# Design review: a minibinder against immunity protein Imm6

The target is the immunity protein Imm6, from the Terrabacteria group. The site combines a largely acidic helical surface with a neighbouring loop that carries both charged and hydrophobic side chains.

Target sequence: MENYKLANFMQILTECLSSYLKKKEDIVFVKKTLEMTQDFLLDKETVSPDALYDRLENINEEDILTYFDLDKESAPSVWVCIADFVAYICKLSYDESGEKYLPETIEAVDEATLTEFFTQYKENLSLFSDLSVAATTALQEKEVDLTDEAVHTYYVQLFGDDK

Starting binder, 78 residues: MEANAFAFEFNGAEVLVEFEGDSLLVEIELEGRKRRYVIPGVRKESYSSFEELLEDLQEPLQEIYDGHKRSIEEQRRQ

Predicted structure:
């Protein structure tokens, strides 16, 4: 079984961001989507990759990328983190499914997606003075394994002192 | 081969393919539902004709079609 420790770390970080969206409808939509990503992380067979992808991008324009485009009030860095995270989980879900051909947006997910997520999360930390305490408290309450090498590296990048 | 994009039917779905670098972008529309997929490792210079390309696309297109059709059926049950 693959180790999803980094994905669990990002899940908790992203959950902390949803409340910084300005529109109540968008908060509700994102919270529901993050329930689906959490369900996937707990049991990979509970949510299909196509169902996760539809939250990100679908023909009815009831999706994260459309809501991001329409929202002129919320900080874009909040939406970028949410979109990058959902795309990352979609990629993990498609990889688990064994499908050879991925939607274009998901096929494009790579290490740059992670770099962007954490760079933009750092921006959110500077924009929202209470986010650091909320995020670190949530990580402690969920007993996130901060000893994992990748998790530790990004934790230090976000919350550690850089000497 | 001069053309960079081709439109055709595959198992009743409308398909548009377009070369992009070392990949082929595939847009498939079935039952009013449209999605874009990527087939990696498909380069324009490897083909002298659309017919030659289409022969290589049969298996990838079938897998894309089957996945897209499953997605449509899953949405109907929701």
């Amino acid at each position: 079984m693959e180790n999803y420790k980094l994905a669990n770390f990002m899940q908790i970080l992203t959950e902390c961001l949803s409340s910084y969206l300005k529109k109540k409808e968008d908060i509700v939509f994102v919270k529901k989507t993050l329930e689906m990503t959490q369900d996937f992380l707990l049991d990979k067979e509970t949510v299909s990759p196509d169902a996760l992808y539809d939250r990100l991008e679908n023909i009815n324009e009831e999706d994260i990328l459309t809501y991001f485009d329409l929202d002129k009030e919320s900080a874009p860095s909040v939406w970028v983190c949410i979109a990058d995270f959902v795309a990352y989980i979609c990629k993990l879900s498609y990889d688990e499914s064994g499908e050879k051909y991925l939607p274009e947006t998901i096929e494009a997910v790579d290490e740059a997606t992670l770099t962007e997520f954490f760079t933009q999360y750092k921006e959110n930390l500077s924009l929202f003075s209470d986010l650091s305490v909320a995020a670190t408290t949530a990580l402690q309450e969920k007993e996130v394994d901060l000893t994992d090498e990748a998790v530790h590296t990004y934790y230090v990048q976000l919350f550690g002192d850089d000497k | 081969m001069e053309a960079n994009a081709f439109a055709f039917e595959f198992n009743g779905a409308e398909v548009l393919v377009e070369f992009e670098g070392d990949s082929l972008l595939v847009e498939i529309e079935l039952e009013g539902r449209k999605r874009r997929y990527v087939i990696p490792g498909v380069r324009k210079e490897s083909y002298s004709s659309f017919e030659e390309l289409l022969e290589d696309l049969q298996e990838p297109l079938q897998e894309i079609y089957d996945g897209h059709k499953r997605s449509i059926e899953e949405q109907r049950r929701q």

All structures and binding outcomes here are computed predictions, and none comes from an experiment.

In the starting model, binder strand 4 runs alongside the target, with binder Arg36 and Val38 making backbone hydrogen bonds to target Glu104 and Leu102, respectively. Binder Ile39, Pro40, Pro60, Glu63 and Ile64 gather around target Tyr101, while binder Arg35 forms salt bridges with target Asp50 and Asp54.

Every edit is to the binder. Each mutant is compared with its parent, the best design so far, and its edits carry forward only if it improves on that parent.

## The sheet facing target Leu102 to Glu104

The L25E mutant, set against the parent, is predicted to be a weaker binder. Binder Leu25, on strand 3, only grazes target Glu104. A glutamate here may repel that carboxylate, though the mutant cannot be placed reliably enough on the target to show it.

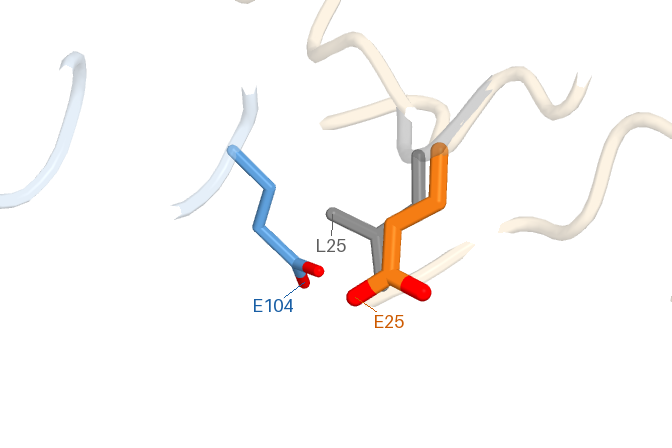
L25E beside target Glu104, with the old side chain in gray, the new one in orange and the target in blue. Dashes in these pictures mark polar contacts in a single prediction; the text counts only contacts that most of the models share.

The R36E mutant's affinity is estimated to be far lower than the parent's. Binder Arg36 holds target Glu104 through a salt bridge as well as through the backbone. No dependable complex emerges for the mutant, but reversing the charge probably turns attraction into repulsion just where the chains pair.

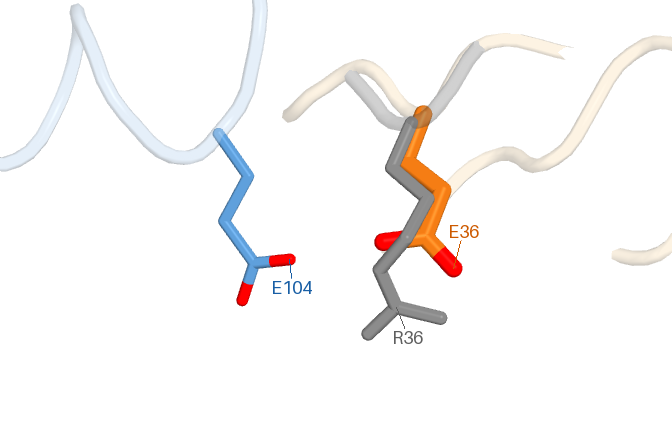
R36E and target Glu104.

R33P with Y37G is expected to make the binder inferior to the parent. Binder Arg33 lies at the fringe of target Ile59 and Asn60, whereas binder Tyr37 rests against target Leu102 and Pro103. The mutant's placement is uncertain. Glycine removes the packing ring, and both glycine and proline tend to destabilise strands, so either edit could be responsible.

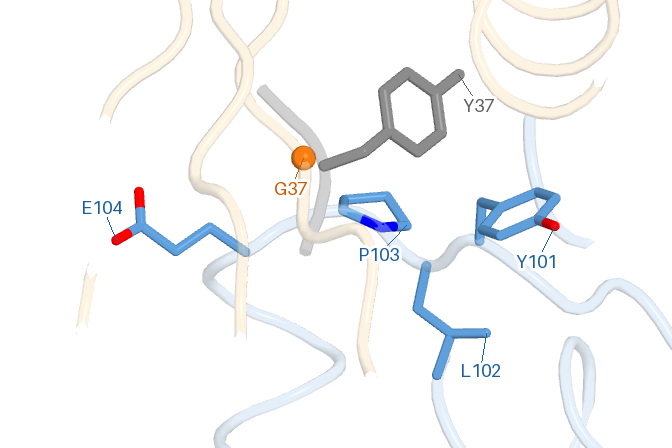
Y37G with target Tyr101, Leu102, Pro103 and Glu104.

The mutant carrying R36A and P60V is modelled as a far weaker binder than the parent, with no well-defined binding mode. Alanine cannot keep the salt bridge from binder Arg36 to target Glu104, and valine reshapes the spot where binder Pro60 meets target Tyr101. The loss cannot be divided between the edits.

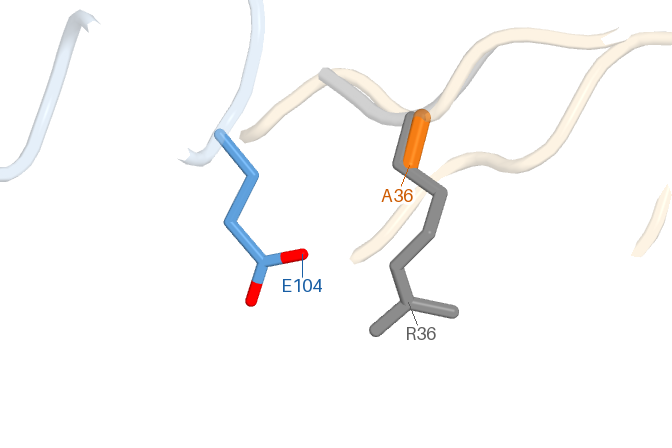
R36A and target Glu104.

## The helix end near target Asp54

The Q75I mutant's affinity is estimated to be close to the parent's. Isoleucine packs against target Asp54, which binder Gln75 only brushes. Elsewhere, binder Lys34 gains contact with target Ile59, and binder Arg35 a hydrogen bond to the backbone of target Asp50. These added contacts bring no clear benefit, perhaps because a hydrocarbon is a poor partner for a carboxylate, and the edit is dropped.

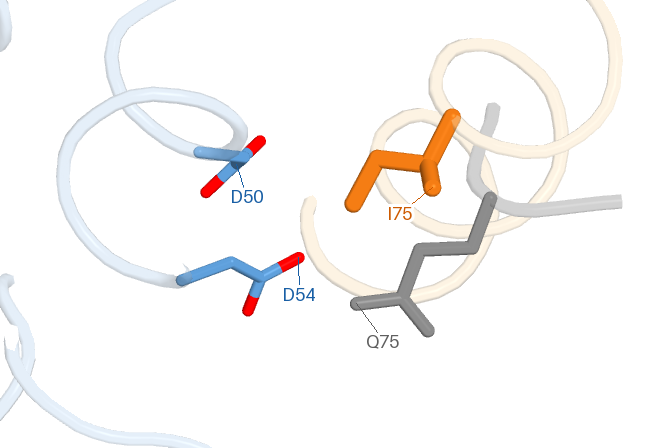
Q75I with target Asp50 and Asp54.

## The side chains along binder strand 4

L25Y with V38M is predicted to leave the binder inferior to the parent. Binder Val38 pairs with the backbone of target Leu102 and fits against target Glu104 and Glu107, with binder Leu25 also near that Glu104. Larger side chains may crowd this shared space, but there is no trustworthy mutant complex to confirm it.

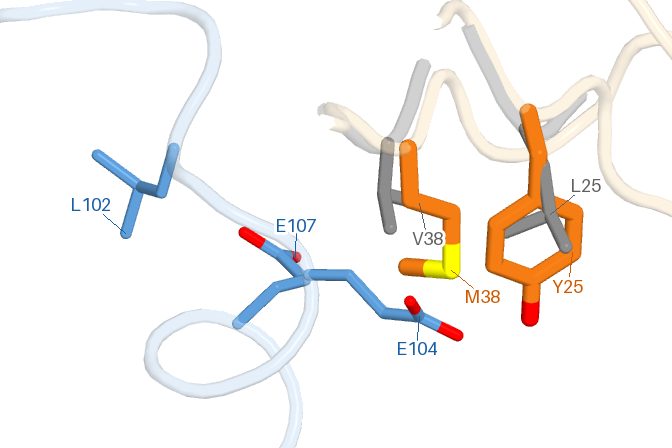
V38M and L25Y with target Leu102, Glu104 and Glu107.

Set against the parent, the mutant with R36K and Y37H is computed to bind more weakly, and its position on the target is unresolved. Lysine keeps the charge facing target Glu104 but lacks arginine's broad hydrogen-bonding group. Histidine offers target Leu102 and Pro103 a smaller, more polar ring. Keeping charge and aromaticity is apparently not enough at one or both positions.

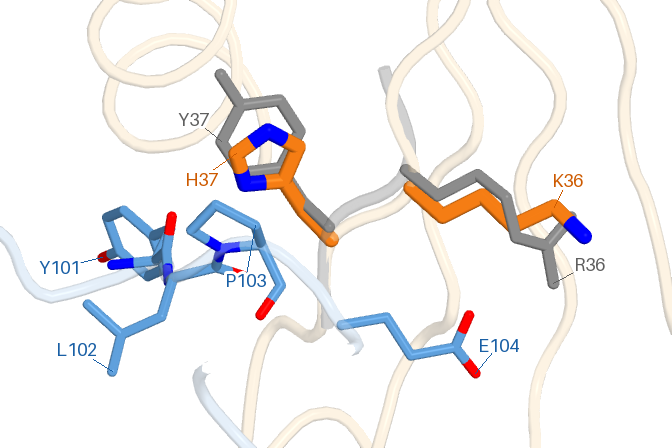
Y37H and R36K with target Tyr101, Leu102, Pro103 and Glu104.

With Y37M and P40Y, estimated affinity is lower than the parent's. A flexible chain replaces the ring lying on target Leu102 and Pro103, and a bulky ring replaces the compact proline against target Tyr101. Either could spoil the fit, although the new contacts cannot be modelled with confidence.

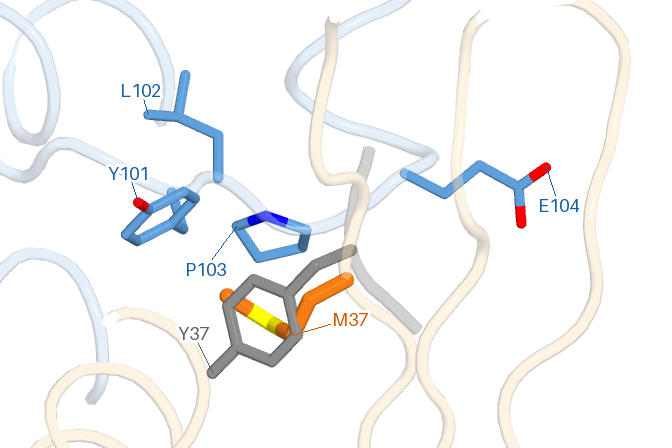
Y37M with target Tyr101, Leu102, Pro103 and Glu104.

## Charges around target Lys100 and Glu104

L25I with E63K is expected to make the binder superior to the parent, and both edits carry forward. Binder Ile25, like the leucine, only skims target Glu104. Binder Lys63 stays against target Tyr101 but gives up the glutamate's packing and salt bridge with target Lys100. Binder Glu59 also loses its bridge to that lysine, while binder Arg35 gains a hydrogen bond to the backbone of target Asp50. The contacts do not readily explain the gain. Isoleucine's preference for strands may help, but neither edit is isolated.

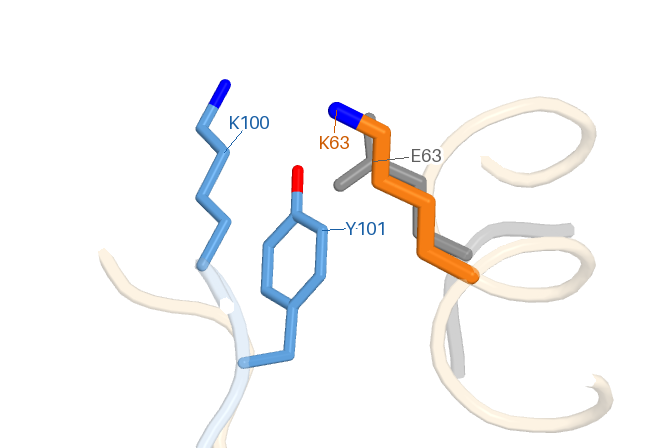
E63K with target Lys100 and Tyr101.

The E20K mutant is predicted to be a stronger binder than the parent, and takes its place. Binder Glu20, on strand 2, puts a negative charge close to target Glu104, whereas lysine forms a salt bridge with it. Exchanging repulsion for attraction is the likely reason, consistent with the cost of glutamate at binder positions 25 and 36.

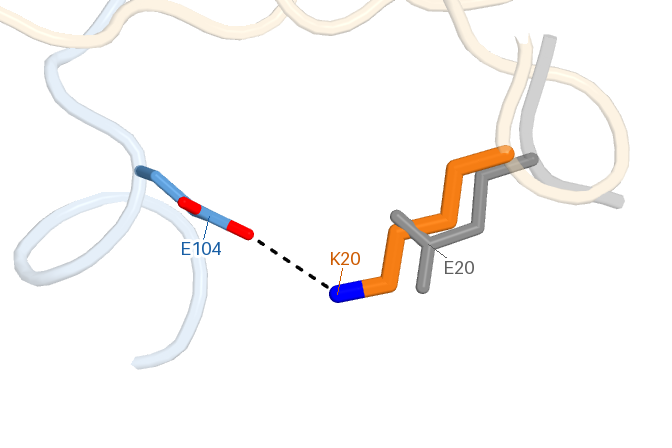
E20K and target Glu104.

## The surface from target Asp50 to Ile59

The affinity of the mutant with K34M and S71N is estimated to be far lower than the parent's. Methionine keeps binder Lys34's contact with target Ile59. In this parent, binder Ser71 sits against target Asp50 and hydrogen bonds to target Asp54, and asparagine retains only the packing. The lost positive charge, the lost bond or the extra bulk could each contribute.

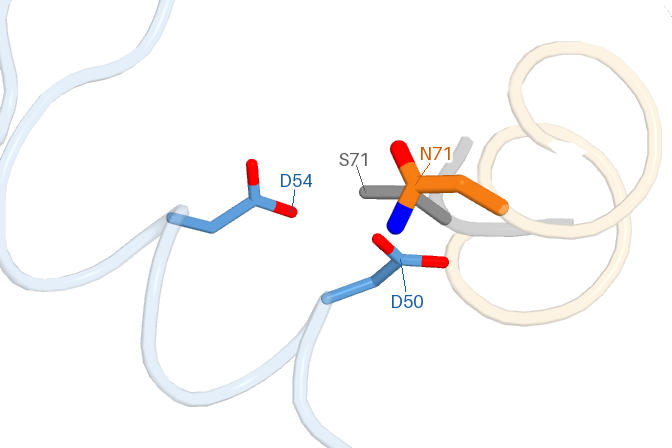
S71N with target Asp50 and Asp54.

G67N with S71A is predicted to make the binder inferior to the parent. Binder Gly67 scarcely reaches target Asp50, and its replacement hydrogen bonds to target Glu99. Binder Ala71 stays against target Asp50 without bonding to target Asp54. Binder Arg33 also settles on target Ile59, and binder Glu59 loses a hydrogen bond to target Tyr101. Fitting a side chain where glycine had none may be costly, but this mutant cannot separate the edits.

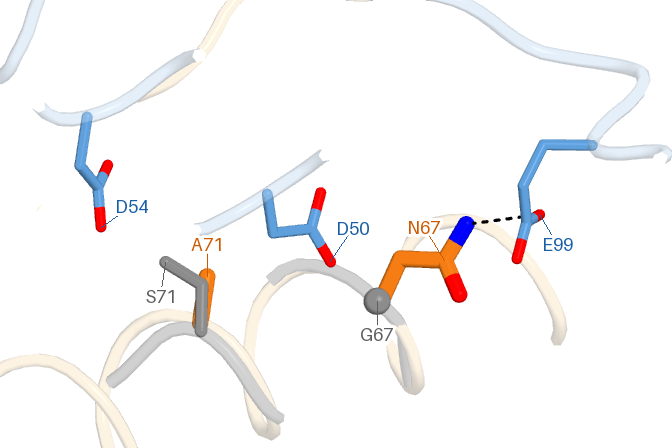
S71A and G67N with target Asp50, Asp54 and Glu99.

K34M alone is modelled as a weaker binder than the parent. Both side chains lie against target Ile59, so the contacts do not explain the loss, though lysine's charge may suit this acidic surface. The drop is larger when S71N accompanies K34M, suggesting that the asparagine adds a cost of its own.

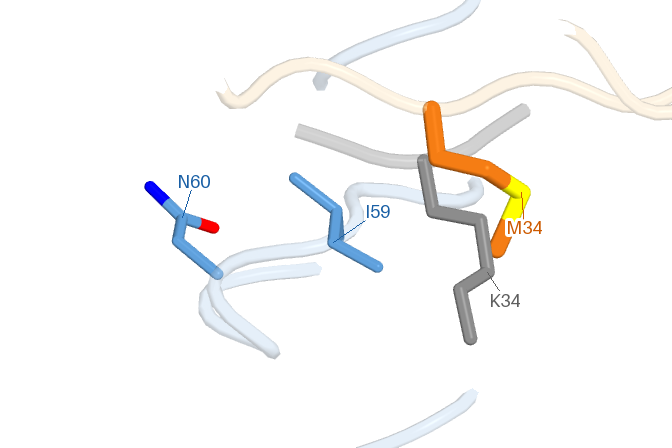
K34M with target Ile59 and Asn60.

## Binder helix 1 over target Lys100 and Tyr101

With R43K and K63E, affinity is estimated to be close to the parent's, and neither edit is kept. Binder position 43, in a loop, has no lasting target contact with either side chain. Binder Glu63 keeps its place against target Tyr101 and recovers its packing and salt bridge with target Lys100, while binder Glu59 loses its hydrogen bond to that tyrosine. These changes may roughly cancel.

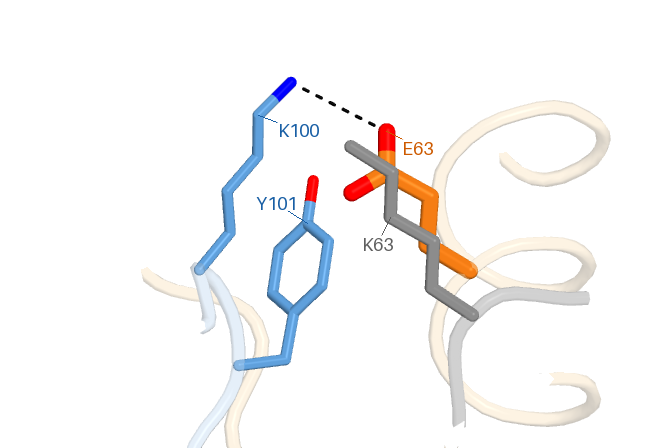
K63E with target Lys100 and Tyr101.

K63E with S71A is expected to make the binder superior to the parent, and both edits carry forward. Binder Glu63 again bridges to target Lys100, and binder Glu59 again loses its bond to target Tyr101. Binder Ala71 touches target Asp50 but gives up serine's bond to target Asp54. Since K63E brings no gain alongside R43K, alanine may be helping, perhaps by stabilising the helix. That would cast suspicion on G67N in the earlier pairing, but S71A is never tested alone.

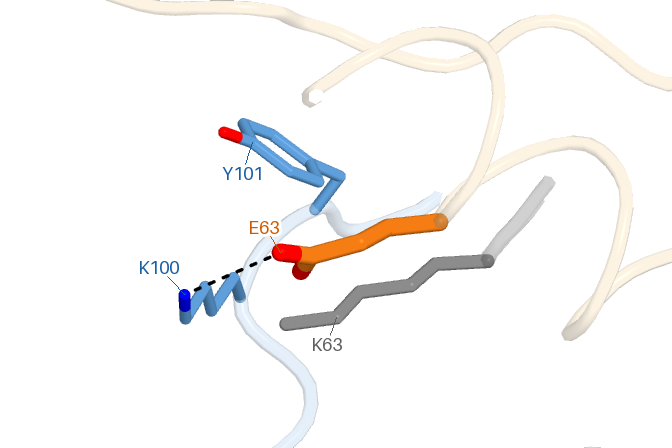
K63E beside target Lys100 and Tyr101.

## The entry and centre of binder strand 4

The R33F mutant, set against the parent, is predicted to bind more weakly. Binder Arg33 now hovers near target Asp54, Asn58 and Glu61, whereas phenylalanine packs against target Ile59. The hydrophobic contact apparently does not repay the loss of a positive charge near acidic residues.

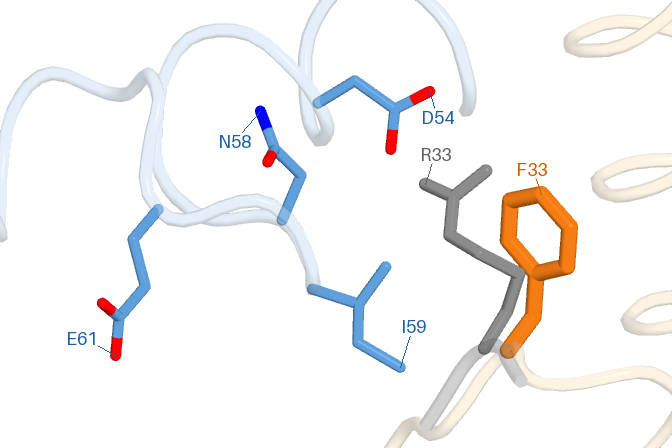
R33F with target Asp54, Asn58, Ile59 and Glu61.

With Y37A and V38Q, estimated affinity is far below the parent's, and no reliable complex is found. Alanine strips away the ring covering target Leu102 and Pro103. Glutamine puts a long polar chain where valine fits against target Glu104 and Glu107. Either may undermine the strand pairing.

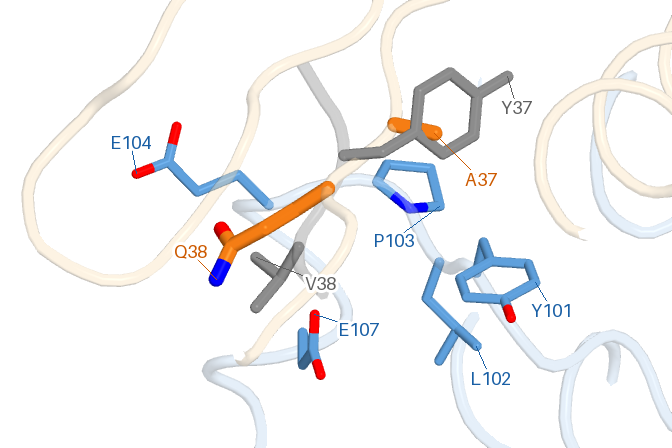
V38Q and Y37A with target Tyr101, Leu102, Pro103, Glu104 and Glu107.

V38N with I64L is computed to make the binder far inferior to the parent, leaving its bound arrangement uncertain. Asparagine suits a strand less well than valine and may disturb the backbone pairing with target Leu102. Leucine changes the shape that binder Ile64 presents to target Tyr101, so it may share the blame.

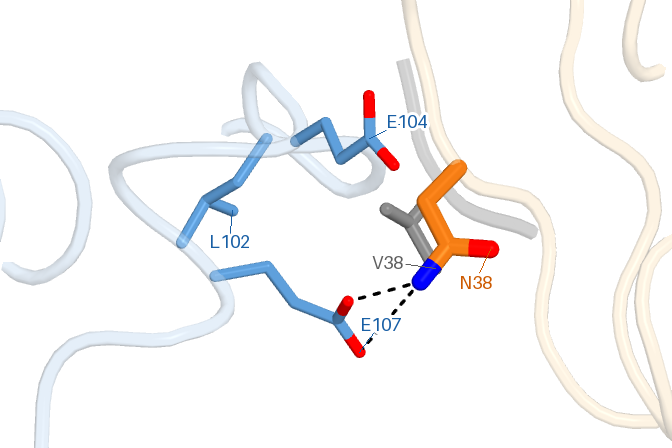
V38N with target Leu102, Glu104 and Glu107.

## The interface as a whole

The best design is the mutant from the K63E and S71A step. It differs from the start by E20K, L25I and S71A, with binder position 63 back at glutamate. It is predicted to bind far better than the start, and its interface is modelled with confidence.

Final binder: MEANAFAFEFNGAEVLVEFKGDSLIVEIELEGRKRRYVIPGVRKESYSSFEELLEDLQEPLQEIYDGHKRAIEEQRRQ

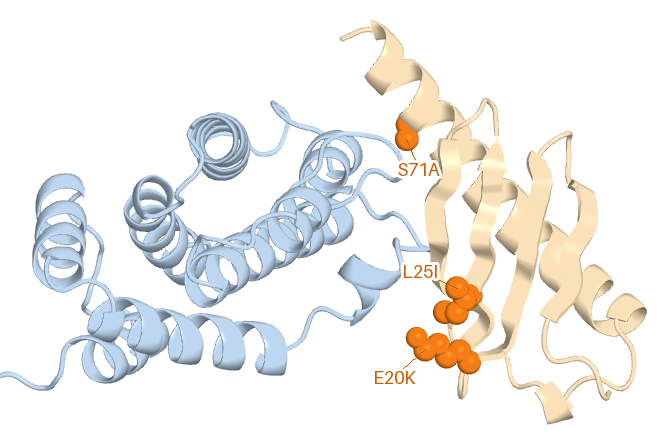
The final complex, with the target in pale blue, the binder in pale orange and the side chains changed by E20K, L25I and S71A as orange spheres.

The predictions favor a binder strand paired with the backbone of target Leu102 and Glu104. On that strand, they favor arginine at 36 for the salt bridge, a large aromatic at 37 and a compact, branched side chain at 38. Every mutant altering these positions is predicted to bind worse, although 37 and 38 are only edited in combination. Around target Glu104, lysine is preferred to glutamate at binder position 20, and binder Ile25 supplies packing in the final model.

Target Tyr101 is enclosed by binder Ile39, Pro40, Pro60 and Ile64, with either glutamate or lysine tolerated at binder position 63. Toward the acidic surface, the predictions favor keeping binder Arg33 and Lys34 and a small residue at 71. Binder Arg35 bridges to target Asp50 and Asp54, and binder Arg70 to target Glu99, but no edit tests either.

The predictions argue against acidic side chains near target Glu104, hydrophobic replacements for the basic residues at binder positions 33 and 34, and reshaping the centre of strand 4. An added contact at the rim is not in itself a sign of better predicted binding.